User: How can a small helical protein grip a surface where greasy patches lie among histidines and charged side chains? The target is the mannitol-specific phosphotransferase enzyme IIA component from bacteria.

Target sequence: MAILSSETIRLGASAASKQEAIQQAGALLVASGCVAANYVDGMLKREQVISTYLGNGVAIPHGQHENMADVIRTGIAVVQFPAGVEWEPGELAYLVIGIAANADEHVGVLANLAEVIEDEAIVQQLAQTSDPSQILEQLGRAREEEAYDEERHHAGA

Starting minibinder: MKEIEEEIKELWLKKDTGFIIEFRLMRRTHDPELREELKERFREFMDEAKEKFRELKEMEKRQ

Co-folded model of the target and the binder:
């Protein structure tokens, strides 16, 4: 599950390009201790393989497998751009969710984000909110994906 | 040995880019029942990716 805190949420941001938006999300990941500074260059390079735009106003910039050495702890950063940032020709991103995840957690983080952001109404709400707790409530659910560590010990009883 | 590392990189890239392609397809689907089916396939895709990563990482550790 992705880990999000109020320190990695930025509302009301603006950016002139998707590169600038990626750098803003990456900077929050650096400042929060999730990644080393070099990870941000990895996010920029990953974007060029195939865009991380998911549609309906959401992009999820993240590094490549080679950049996992720069991940210190798993976390996400959410930067809200109310005026939008052109991510693809004619496509605007209003929520830019930077992802830092080690190899073991990467797929789970993606899956949990997908469950939330597939709901277009939730995305529209988060793109317009002035309340960071709404971002935290919807995207900050880190614990439900630890089912593989399972709550032991019905078997012991 | 280094070949296993390259396999891990290639698999990661394939599943990472595949995630984006599959998610976009799921969102473009208008039929609610088909969309729910695509959501389940998407979860199976992600679970399969996690299992393949575990298999290759276990092989790497035995070096």
């Amino acid at each position: 599950m992705a880990i999000l805190s109020s320190e990695t949420i930025r509302l009301g941001a603006s950016a002139a390009s998707k590169q600038e938006a990626i750098q803003q999300a990456g900077a929050l990941l650096v400042a929060s201790g999730c990644v080393a500074a070099n990870y941000v260059d990895g996010m920029l390079k990953r974007e060029q393989v195939i865009s991380t735009y998911l549609g309906n106003g959401v992009a999820i910039p993240h590094g490549q497998h080679e950049n996992m050495a720069d991940v210190i702890r798993t976390g996400i950063a959410v930067v809200q751009f109310p005026a939008g940032v052109e991510w693809e020709p004619g496509e605007l991103a209003y929520l830019v969710i930077g992802i830092a995840a080690n190899a073991d957690e990467h797929v789970g983080v993606l899956a949990n984000l997908a469950e939330v952001i597939e709901d277009e109404a939730i995305v529209q709400q988060l793109a317009q909110t002035s309340d960071p707790s709404q971002i935290l409530e919807q995207l900050g659910r880190a614990r439900e994906e630890e089912a593989y560590d399972e709550e032991r010990h019905h078997a012991g009883a | 040995m280094k070949e296993i590392e390259e396999e891990i990189k290639e698999l990661w890239l394939k599943k990472d880019t595949g995630f984006i392609i599959e998610f976009r397809l799921m969102r473009r689907t208008h039929d609610p029942e088909l969309r729910e089916e695509l959501k389940e396939r998407f979860r199976e895709f992600m679970d399969e990716a996690k299992e393949k990563f575990r298999e290759l990482k276990e092989m790497e550790k035995r070096q």

Expert: It has to cover the nonpolar patches while giving partners to the polar groups it buries. Binder helix 1 makes most of the starting contacts, and helix 2 lies near target Val107 and Glu118. All structures and binding outcomes here are computed by a predictive model, not measured.

User: What does the binder mutant p.Lys15Leu + p.Arg27Met + p.Met46Leu + p.Lys50Gln do?

Expert: Computed binding goes up, and this becomes the parent sequence. Leu15 reaches target Val107, which the lysine did not hold. Met27 gives up arginine's salt bridge to target Glu120 but stays against it, while Leu46 moves from target Val107 and Leu110 to Ala111. Gln50 stays on Val107. Added nonpolar contact may help, though no mutation is isolated.

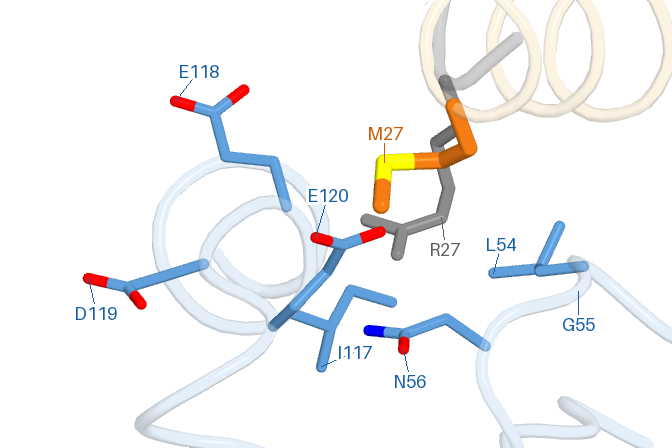
Binder p.Arg27Met near target Asn56, Glu118 and Glu120, with the old side chain gray, the new one orange and target residues blue. The close-ups each come from a single predicted structure, whose polar contacts are dashed; the text follows the consensus of the predictions, so the two can differ.

User: And p.Asp16Leu + p.Met26Gln?

Expert: The modelled interaction gets weaker, so the parent stays. Leu16 touches target His62 and Leu110 but cannot reproduce aspartate's salt bridge to target Arg46 or its hydrogen bond to His62. Gln26 gains a hydrogen bond to target Glu118, apparently too little compensation.

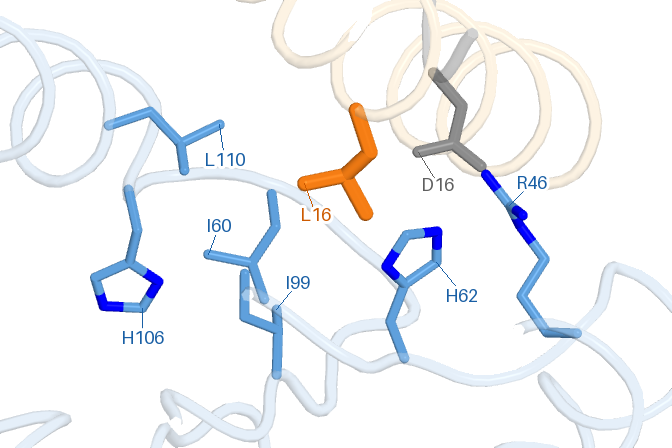
Binder p.Asp16Leu beside target Arg46, His62 and Leu110.

User: What about p.Arg35Leu + p.Lys39Phe?

Expert: This is predicted to be very harmful and is dropped. In helix 2 of the parent, Arg35 pairs with target Glu120 and Lys39 with Glu118. The mutant cannot be placed reliably, so its contacts are unknown, but removing positive charge beside an acidic patch is a plausible cause.

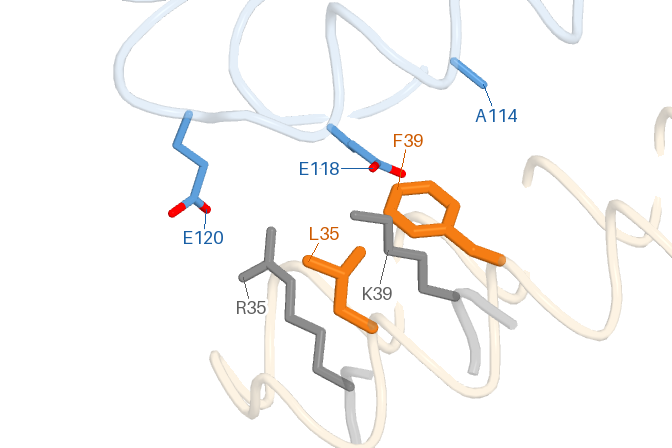
Binder p.Arg35Leu + p.Lys39Phe, overlaid on the parent's pose, near target Glu118 and Glu120.

User: How does p.Met1Ser + p.Glu51Arg fare?

Expert: It is expected to enhance affinity, and both mutations are kept. Neither position holds a lasting target contact before or after, so the contacts do not explain the gain.

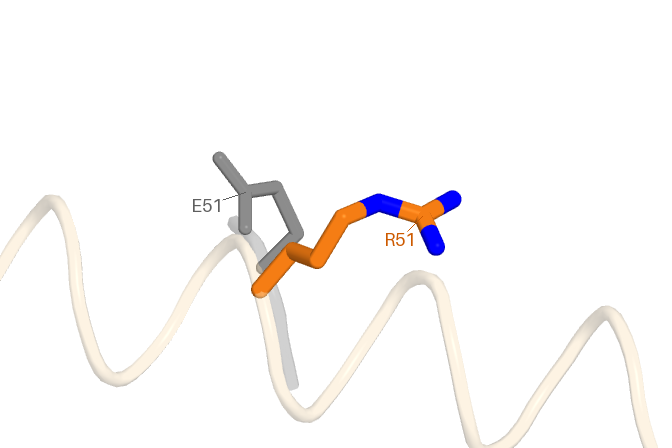
Binder p.Glu51Arg, with no target residue close enough to draw.

User: And p.Trp12Tyr + p.Arg28Lys + p.Pro32Gly?

Expert: Computed binding is about level, and the parent stands. Tyr12 keeps tryptophan's contacts with target Gln64, His65 and His106, exchanges His62 and Ala103 for Met68, and hydrogen-bonds to the Gly63 backbone. The other positions stay off the target.

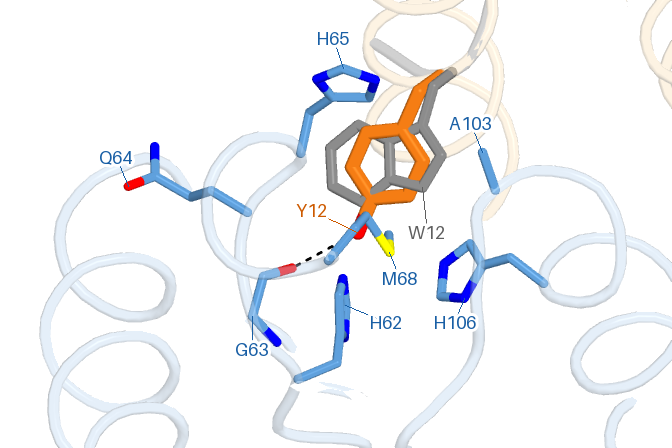
Binder p.Trp12Tyr among target Gly63, His65, Met68 and His106.

User: What happens with p.Met27Tyr + p.Leu46Arg?

Expert: The pair is computed to be unfavorable and is discarded. Tyr27 hydrogen-bonds to target Glu120, and binder Arg46 forms a salt bridge to target Glu146. However, binder Phe19 loses target Leu54 and Ile60, and binder Arg43 loses its bridge to Glu118. The new polar links may come at the expense of fit.

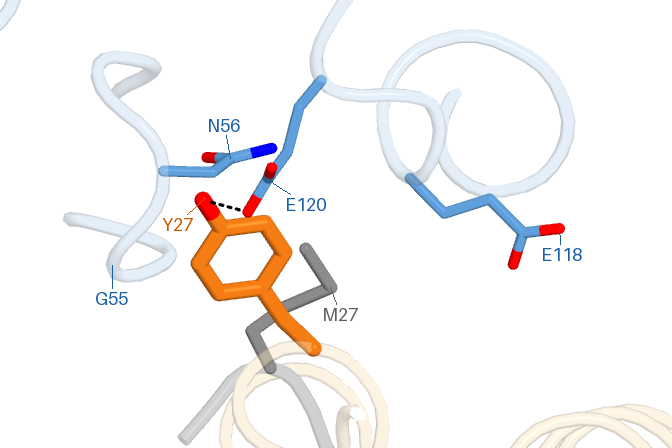
Binder p.Met27Tyr near target Asn56, Glu118 and Glu120.

User: And p.Ile20Val + p.Ile21Thr + p.Arg43Leu + p.Leu46Phe?

Expert: Computed binding goes down, so none is kept. Val20 retains target Thr52 and Leu54, but Thr21 only grazes Ile50, and Leu43 cannot bridge to Glu118. Phe46 trades target Ala111 for Val107. The whole binder shifts, making blame hard to assign.

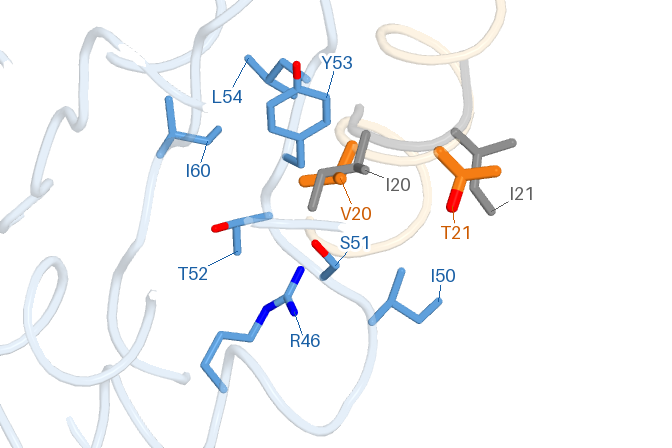
Binder p.Ile20Val + p.Ile21Thr near target Ile50, Thr52 and Leu54.

User: What about p.Trp12Tyr + p.Met26Ile?

Expert: The modelled interaction gets stronger, giving a new parent. Tyr12 again bonds to the target Gly63 backbone, and binder Leu15 gains target His106. Ile26 loses methionine's faint touch on Glu118. Since tyrosine brought no net gain with different companions, it cannot take sole credit.

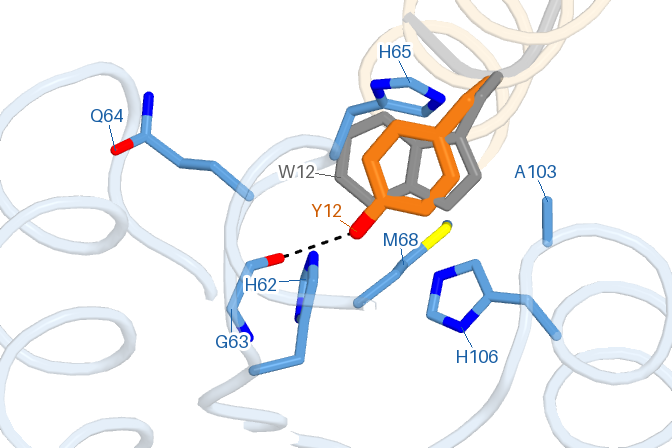
Binder p.Trp12Tyr beside target Gly63, Gln64, His65 and His106.

User: And p.Lys9Arg + p.Leu46Gln + p.Lys57His?

Expert: This is expected to reduce affinity and is set aside. Arg9 still rests on target His65, and His57 makes only glancing contacts. Gln46 puts a polar amide against nonpolar target Val107 and Ala111, perhaps a poor match, while binder Leu15 loses target His106 and Leu110.

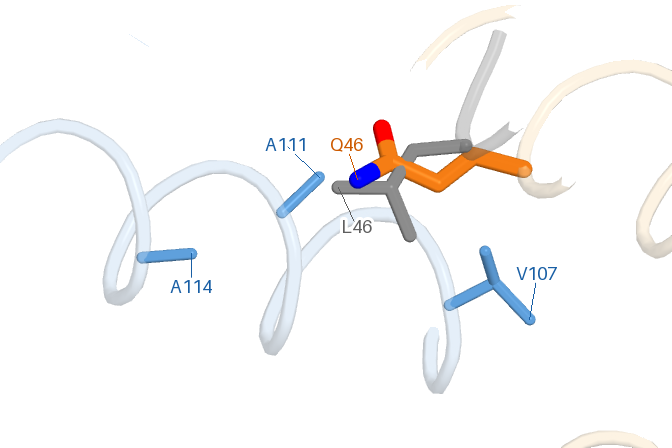
Binder p.Leu46Gln near target Val107, Ala111 and Ala114.

User: What does p.Lys9Phe + p.Arg24His do?

Expert: Computed binding falls sharply, and the parent stays. Phe9 keeps target His65. The shorter His24 holds the backbone of target Tyr53 but loses arginine's hydrogen bond to the Ser51 backbone. Arginine's reach may matter, although the phenylalanine could also contribute.

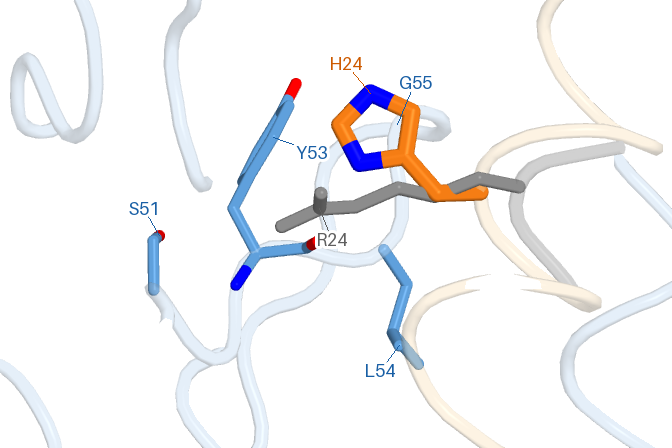
Binder p.Arg24His beside target Ser51, Tyr53 and Leu54.

User: And p.Ile8Gln + p.Asp16Ala + p.Phe42Tyr?

Expert: It is computed to be strongly unfavorable and is dropped. Gln8 settles against target His65, but Ala16 has no carboxylate for target Arg46 and His62, and Tyr42 loosens the contact with Ala114. The lost polar bonds are a likely contributor.

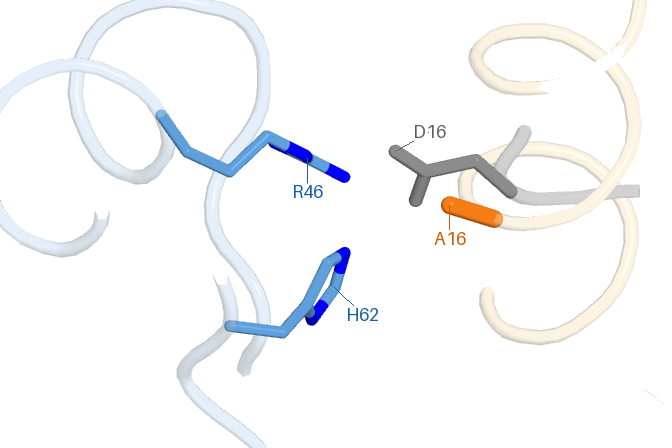
Binder p.Asp16Ala facing target Arg46 and His62.

User: How about p.Tyr12Lys + p.Asp16Leu + p.Leu46Phe?

Expert: A large drop in affinity is expected, so the parent remains. No dependable binding arrangement emerges. Removing both the ring beside target His65 and the charge facing target Arg46 may leave helix 1 poorly anchored.

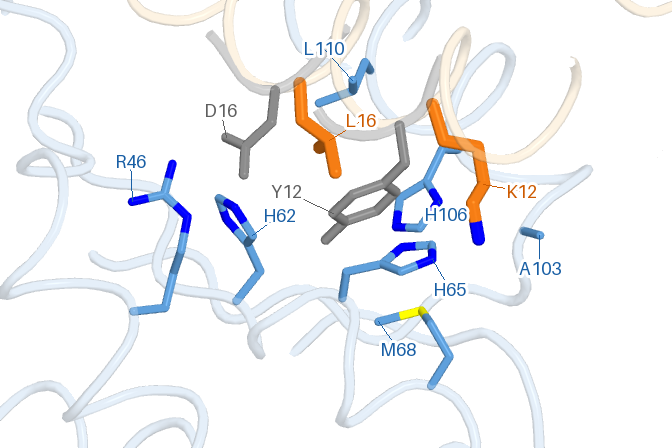
Binder p.Tyr12Lys + p.Asp16Leu near target Arg46, His62, His65 and His106.

User: And p.Thr17Leu + p.Lys57Met?

Expert: These are predicted to be helpful and enter the parent sequence. Leu17 lies against target Ile50, which threonine only brushed. Met57 meets target Ala103, where lysine had only skimmed Asp104. Both match nonpolar groups to nonpolar partners, a plausible benefit, and binder Arg24 regains a salt bridge to target Glu88.

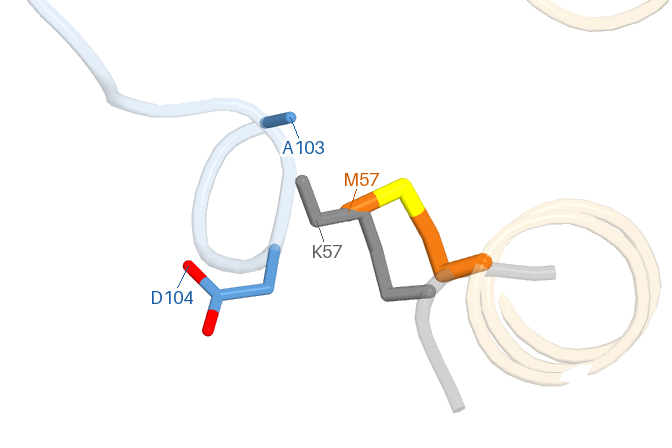
Binder p.Lys57Met near target Ala103 and Asp104.

User: What about p.Pro32Gly + p.Arg54Asn?

Expert: The pair is predicted to be harmless, with no clear gain, and is not adopted. Neither position engages the target before or after, though binder Ile20 loses target Leu54 and binder Met27 loses Glu120.

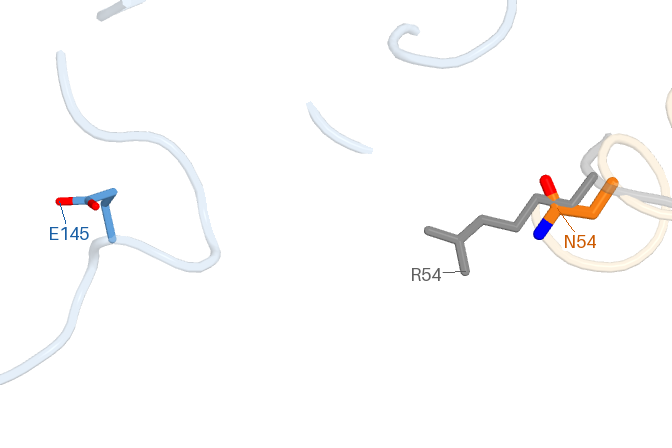
Binder p.Arg54Asn with target Glu145.

User: And p.Asp16Val + p.Met27Gln?

Expert: The modelled interaction gets much weaker, so neither is kept. Val16 touches target His62 but loses the hydrogen bond to it and the bridge to target Arg46. Gln27 only skims target Asn56 and Glu118, where methionine sat firmly. Both losses may count.

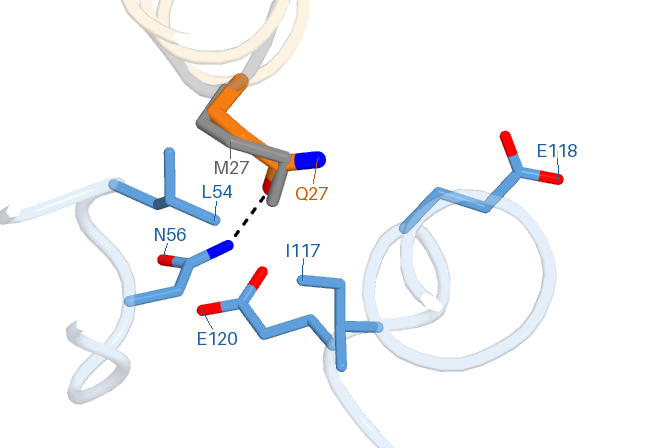
Binder p.Met27Gln near target Asn56, Ile117 and Glu118.

User: What happens with p.Tyr12Pro + p.Leu17Gln + p.Leu46Phe + p.Phe53Tyr?

Expert: This is predicted to be very harmful and is discarded. Pro12 keeps just a trace of contact with target His65, and proline can disrupt a helix. Gln17 remains on target Ile50, Phe46 loses Ala111, and binder Tyr53 moves from target Val107 to Ala103 and Asp104. Position 12 is the likeliest cause, though not isolated.

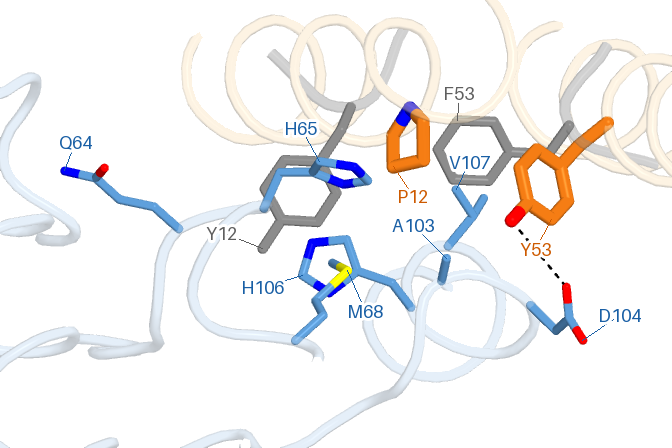
Binder p.Tyr12Pro + p.Phe53Tyr near target His65, Ala103, Asp104 and Val107.

User: And p.Phe42Leu + p.Ala49Met + p.Arg54Asn?

Expert: The combination is computed to be favorable and becomes the parent. Direct contacts explain little: Leu42 touches target Ala114 less than phenylalanine did, Met49 merely grazes Val107, and Asn54 stays clear. Helix 2 may sit better, since binder Arg43 gains a bridge to target Glu115 and binder Phe53 reaches Asp104.

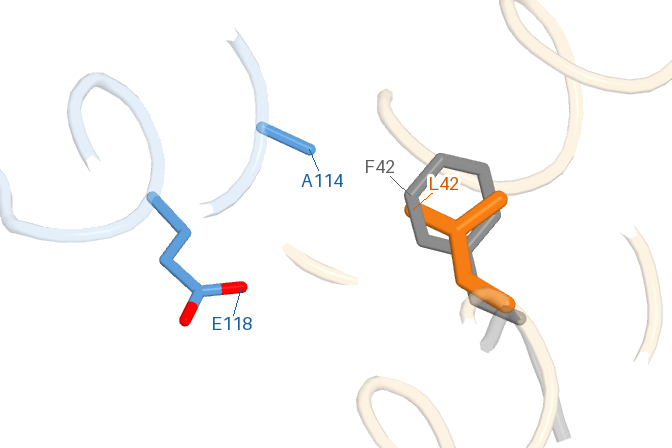
Binder p.Phe42Leu near target Ala114 and Glu118.

User: What about p.Tyr12Gly + p.Arg35Ile?

Expert: Computed binding goes down steeply, and the parent stays. Gly12 loses all of tyrosine's contacts, while Ile35 loses arginine's bridge to target Glu120 and its hydrogen bond to the Glu118 backbone. Grip probably suffers at both ends of the site.

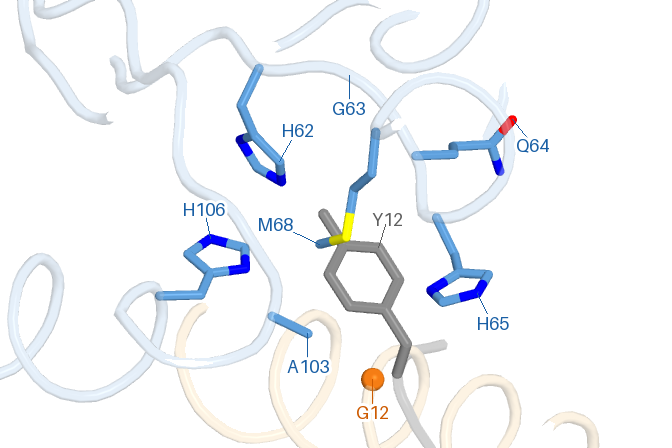
Binder p.Tyr12Gly among target Gly63, His65, Met68 and His106.

User: Which design is best overall?

Expert: The parent completed by p.Phe42Leu + p.Ala49Met + p.Arg54Asn. It is predicted to bind far better than the starting design, with a confidently modelled interface.

Final sequence: SKEIEEEIKELYLKLDLGFIIEFRLIMRTHDPELREELKERLREFLDEMQRKFNELMEMEKRQ

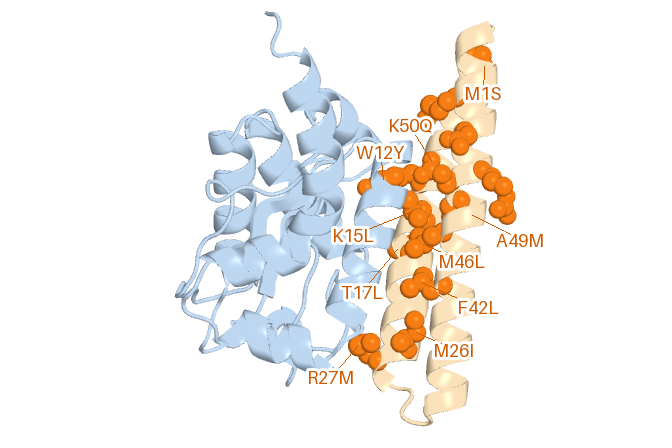
The final complex, with the target pale blue, the binder pale orange and side chains that differ from the start as orange spheres.

User: What does this target want from a binder?

Expert: The predictions favor an aromatic ring at binder position 12, between target His65 and His106, and aspartate at 16 for target Arg46 and His62. They favor a nonpolar core, with binder Leu15, Leu46 and Phe53 around target Val107, Leu17 on target Ile50, and Phe19, Ile20 and Phe23 over target Leu54, flanked by Met27. Around it, binder Arg24 holds the target loop backbone, while Arg35, Lys39 and Arg43 face the acidic patch of target Glu115, Glu118 and Glu120.

Mutations came in groups, so individual roles remain inferences. Still, the predictions argue against removing the ring at 12, making 16 nonpolar, stripping those positive charges, or replacing Leu46 with a bulkier or polar side chain.